# A nanobody against ribosomal protein eS24

The starting design is a nanobody that lies across the strands and a neighbouring helical patch of small ribosomal subunit protein eS24 from Nanoarchaeota. All structures and outcomes here come from a prediction model, and real binding may differ.

Target sequence, possibly one domain of the protein: MDIKILERRENKLLNREEVYAIADHRGEPTPKREDIKKKVAAMIGKSEDLIVVLKIISSYGLQRSKVILHVYNSKEDMMKVEPKYILKRNKIIQ

Starting nanobody: EVQLVESGGGLVQAGGSLRLSCVASGITFLSDFPAWYRQPPGNERDWVATIEDDELHYADSVKGRFTVSRDNAKNTLYLQMNSLEPEDTATYYCWDVEKNIWGQGTLVTVSS

Numbering is sequential along each chain. In the binding loops (CDRs), Phe33 rests on target Leu54 and Lys55, Glu52 and Asp53 pair with that lysine, and CDR3 covers the strands around target Tyr20. Framework residues meet target Leu14 and Tyr85. Each candidate is built from and compared with the reference, the best design so far.

## The loops over the strands and helix

What follows from glutamine in place of Thr50, asparagine in place of Asp53 and asparagine in place of Val97? Computed binding goes down. The original residues meet target Tyr85, Lys55 and Tyr20 respectively, and the candidate has no reliable pose to show which change matters.

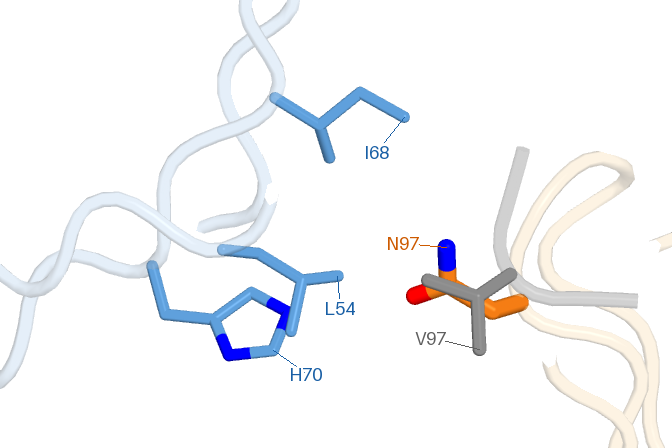
Asparagine (orange) in place of Val97 (gray), with target Leu54, Ile68 and His70 (blue). Dashes in these pictures mark polar contacts in a single prediction; only those that persist from model to model count as bonds in the text.

How does leucine in place of His57 fare with aspartate in place of Val97? It scores below the reference. His57 lay against target Tyr85, and Val97 made a backbone hydrogen bond to target Tyr20. The new contacts are too uncertain to interpret.

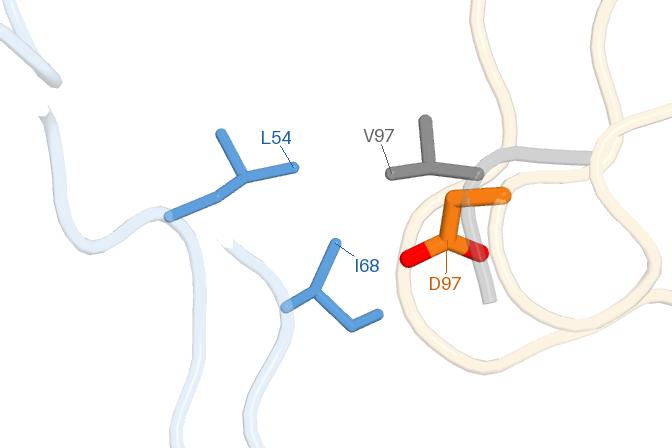
Aspartate in place of Val97, laid onto the earlier pose, with target Leu54 and Ile68.

What about tyrosine in place of Glu55 and aspartate in place of Glu98? The result is a predicted loss. Glu55 only grazed target Arg89, while Glu98 met target Ile57 and made a backbone hydrogen bond to Lys66. The candidate cannot be placed with confidence.

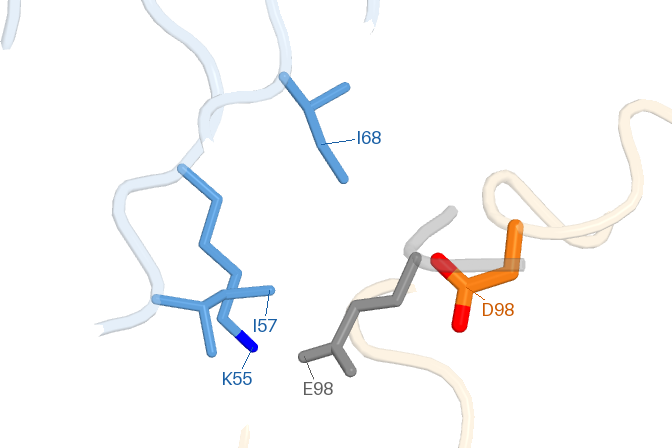
Aspartate in place of Glu98, with target Lys55, Ile57 and Ile68.

What happens with glutamine in place of Asp53 and leucine in place of Glu98? The candidate comes out behind in the prediction. Its pose is uncertain, but removing the charge that paired Asp53 with target Lys55 may contribute.

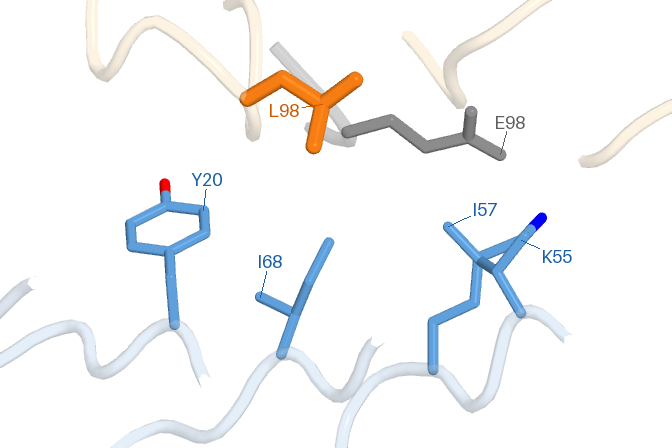
Leucine in place of Glu98, with target Tyr20, Lys55, Ile57 and Ile68.

And tryptophan in place of Glu52, with glutamine in place of Glu98? Computed binding falls, and no dependable pose emerges. A neutral ring cannot reproduce the salt bridges from Glu52 to target Lys55 and Arg89, a plausible cost.

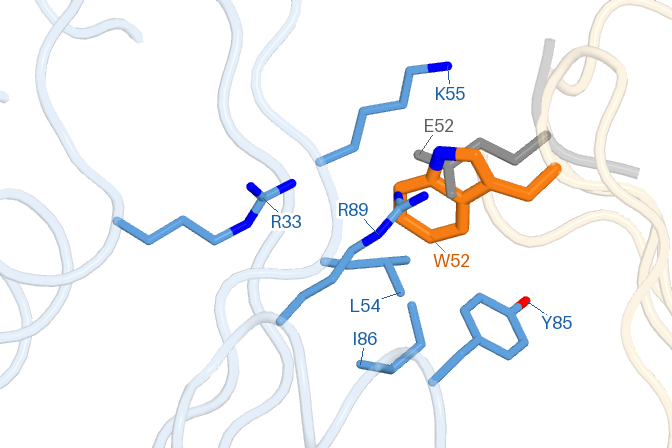
Tryptophan in place of Glu52, with target Lys55, Tyr85 and Arg89.

How do leucine in place of Phe33 and phenylalanine in place of Glu98 compare? They score below the reference. Side chains that met target Leu54, Lys55 and Ile57 change shape, and the unsettled pose leaves the cause open.

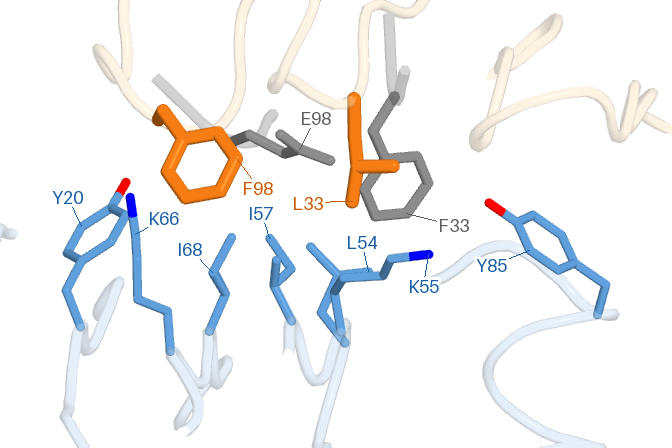
Phenylalanine in place of Glu98 and leucine in place of Phe33, with target Leu54, Lys55 and Ile57.

What comes of serine in place of Phe29 and leucine in place of Glu98? Computed binding goes up, and this candidate succeeds the starting design as the reference. Position 29 has no steady contact before or after. Leu98 gives up the backbone bond to target Lys66 and brushes target Tyr20, Lys55, Ile57 and Ile68. That largely nonpolar patch may suit leucine, but the same replacement lost alongside Gln53, so its companion matters.

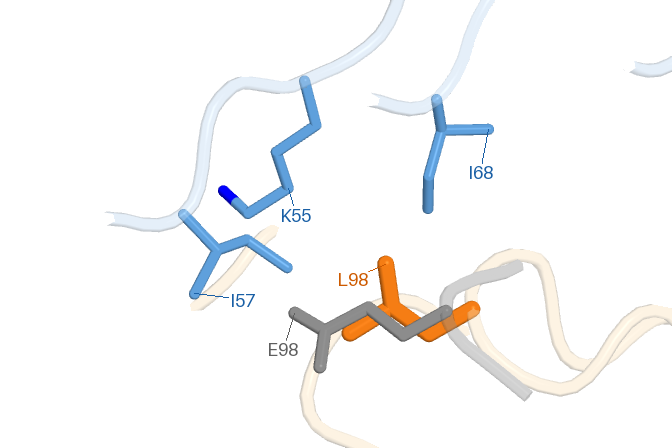
Leucine in place of Glu98, with target Lys55, Ile57 and Ile68.

## Around target Glu18 and Tyr85

What do valine in place of Pro34 and arginine in place of Asn100 bring? A predicted gain, and both carry forward. Position 34 still lacks steady contact. Asn100 hydrogen-bonded to target Glu18 in the reference, whereas arginine forms a salt bridge there and lies against target Arg9 and Tyr20. This may outweigh the like charge of Arg9. Elsewhere, Glu52 gains a hydrogen bond to target Tyr85, and Trp102 reaches target Leu13.

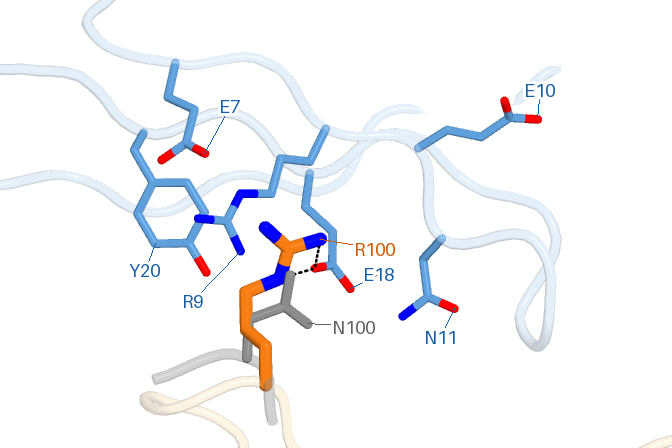
Arginine in place of Asn100, with target Arg9, Glu18 and Tyr20.

Where do glycine in place of Asp54 and tryptophan in place of His57 lead? Computed binding is about unchanged, so the reference stays. Position 54 makes no steady contact, either ring at 57 rests on target Tyr85, and Glu55 loses a salt bridge to target Arg89.

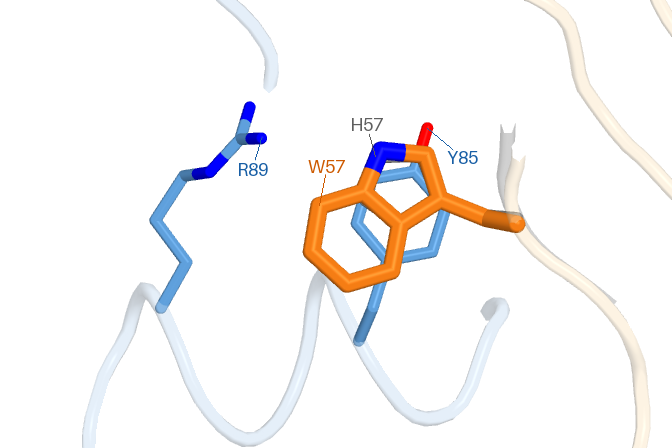
Tryptophan in place of His57, with target Tyr85 and Arg89.

How does isoleucine in place of Leu98 do with tyrosine in place of Arg100? The pair comes out behind in the prediction. Contact at 98 remains light. Tyrosine lies against target Arg9 and Glu18 but loses the salt bridge and the packing on Tyr20, which may explain the drop.

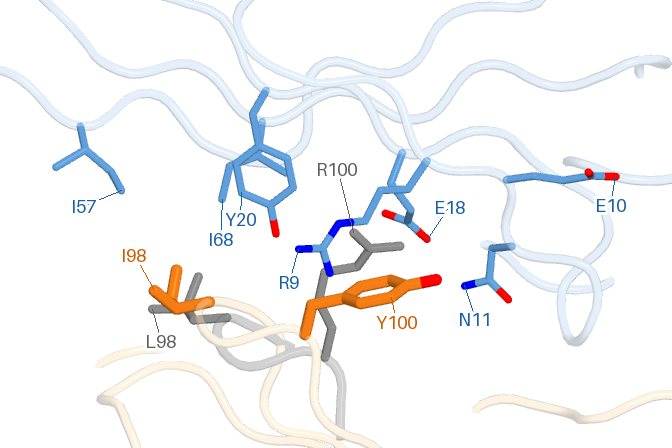
Tyrosine in place of Arg100 and isoleucine in place of Leu98, with target Arg9, Glu18, Tyr20 and Ile57.

What is the effect of serine in place of Phe33, asparagine in place of Asp53 and isoleucine in place of Arg100? A large predicted loss. Ser33 and Asn53 scarcely reach target Lys55, and Ile100 touches target Glu18 without pairing with its charge. Glu52 also loses its bonds to target Lys55 and Tyr85, so the damage is probably shared.

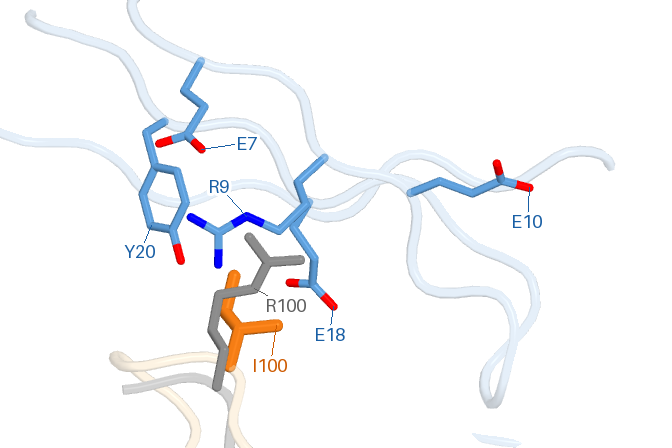
Isoleucine in place of Arg100, with target Arg9, Glu18 and Tyr20.

What about tyrosine in place of His57 and lysine in place of Arg100? This candidate scores above the reference and takes over. Tyr57 keeps the contact with target Tyr85. Lys100 still lies on target Arg9 and Tyr20 but pairs with Glu7 instead of Glu18. Either replacement could be responsible, and the gain comes despite lost contacts from binder Tyr37, Glu55 and Trp102.

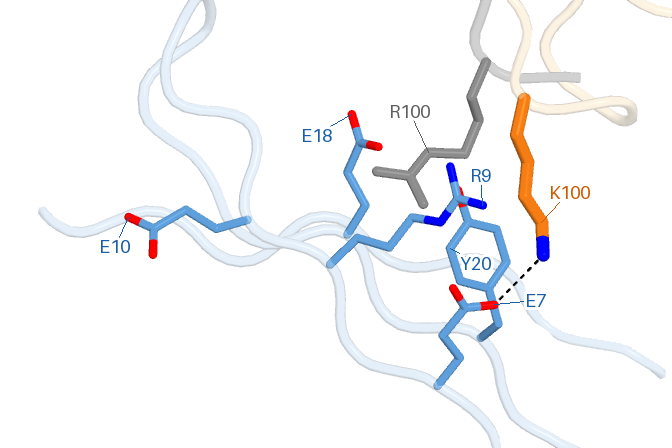
Lysine in place of Arg100, with target Glu7, Arg9, Glu18 and Tyr20.

How do glycine in place of Asp54, tryptophan in place of Tyr57 and histidine in place of Lys99 fare? They come out ahead in the prediction, and all are kept. Trp57 rests on target Tyr85 as tyrosine did, while positions 54 and 99 have no steady partners. The contacts do not explain the gain. Gly54 and Trp57 made little difference earlier, so His99 or the changed background may matter.

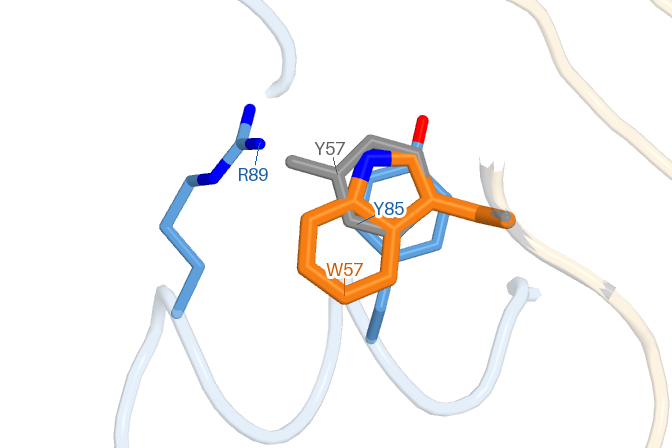
Tryptophan in place of Tyr57, with target Tyr85 and Arg89.

## The residues facing target Lys55 and Arg9

What happens with tryptophan in place of Phe33 and leucine in place of Glu52? Computed binding drops sharply. The nanobody adopts a different pose, with both residues leaving target Lys55 for the surface around Lys38 and Ala42. Added bulk and lost charge may together disfavor the original site.

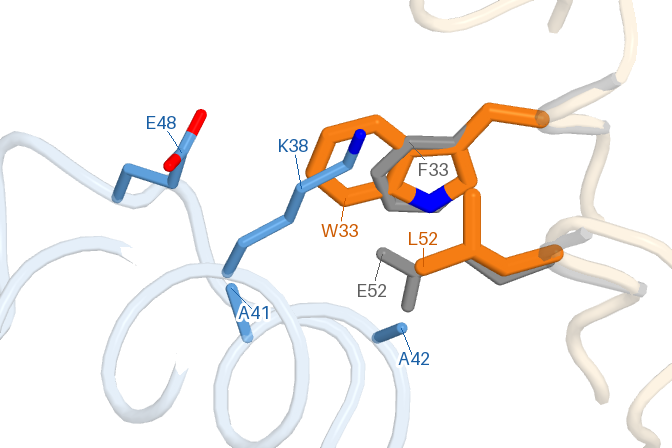
Tryptophan in place of Phe33 and leucine in place of Glu52, with the old binder laid onto the new pose by target Lys38, Ala41, Ala42 and Glu48.

And aspartate in place of Glu52, with arginine in place of Lys100? The candidate scores far below the reference. Both positions keep their partners, and Glu55 regains its salt bridge to target Arg89, so the contacts offer no explanation. Since arginine served in an earlier reference, the shorter reach of aspartate is a suspect, though unproven.

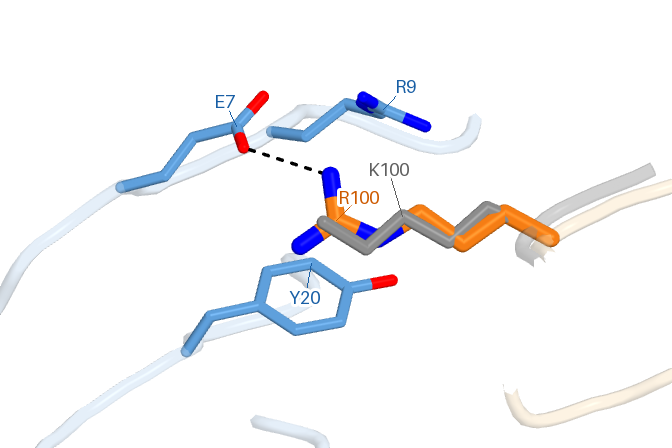
Arginine in place of Lys100, with target Glu7, Arg9 and Tyr20.

What follows from aspartate in place of Phe33 and asparagine in place of Lys100? The predicted loss is large. Asp33 trades packing on target Leu54 and Lys55 for a salt bridge to that lysine. Asn100 hydrogen-bonds with target Arg9 and Glu18 but lacks the bridge to Glu7, and Glu52 loses its bond to target Tyr85. The new polar contacts apparently cannot compensate.

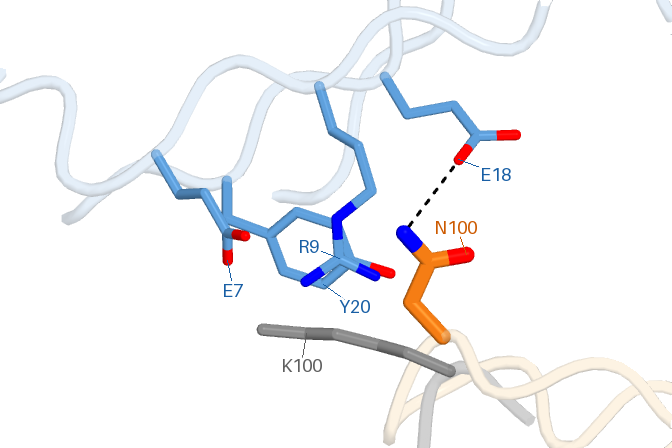
Asparagine in place of Lys100, with target Glu7, Arg9, Glu18 and Tyr20.

Where do tryptophan in place of Phe33, tyrosine in place of Thr50 and aspartate in place of Glu52 leave the design? Far behind in the prediction, with no trustworthy pose. The original residues fit around target Leu54, Lys55, Tyr85 and Arg89, where larger rings might cause crowding.

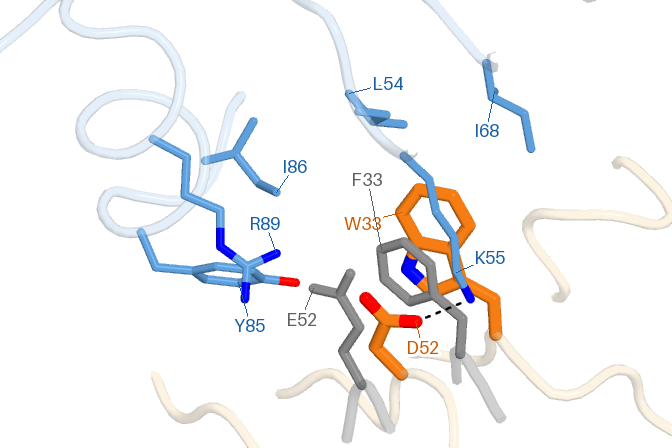
Tryptophan in place of Phe33 and aspartate in place of Glu52, with target Leu54, Lys55, Tyr85 and Arg89.

## The whole interface

The best design carries Ser29, Val34, Gly54, Trp57, Leu98, His99 and Lys100. It scores far above the start, with a confidently predicted interface.

Final nanobody: EVQLVESGGGLVQAGGSLRLSCVASGITSLSDFVAWYRQPPGNERDWVATIEDGELWYADSVKGRFTVSRDNAKNTLYLQMNSLEPEDTATYYCWDVLHKIWGQGTLVTVSS

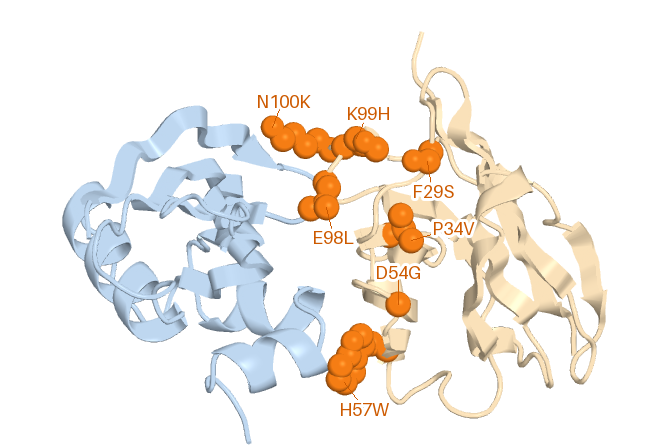
The final complex, with the target pale blue, the binder pale orange and side chains that differ from the start as orange spheres.

The predictions favor a binder that surrounds target Lys55 with the ring of Phe33 and the acids Glu52 and Asp53, with Glu52 also reaching target Arg89 and Tyr85. Binder Trp47, Thr50 and an aromatic residue at 57 cover that tyrosine. In CDR3, they favor a long, positive side chain at 100 near target Glu7 or Glu18, and accept leucine at 98 against target Ile57. In the framework, Arg45 and Trp102 rest on target Leu14, while Glu44 and Asp60 pair with target Lys80 and Lys84.

The predictions argue against removing the positive charge at 100 or replacing Phe33, Glu52 or Asp53, even with similar residues. Because every candidate combines replacements, these preferences remain inferences from the overall pattern.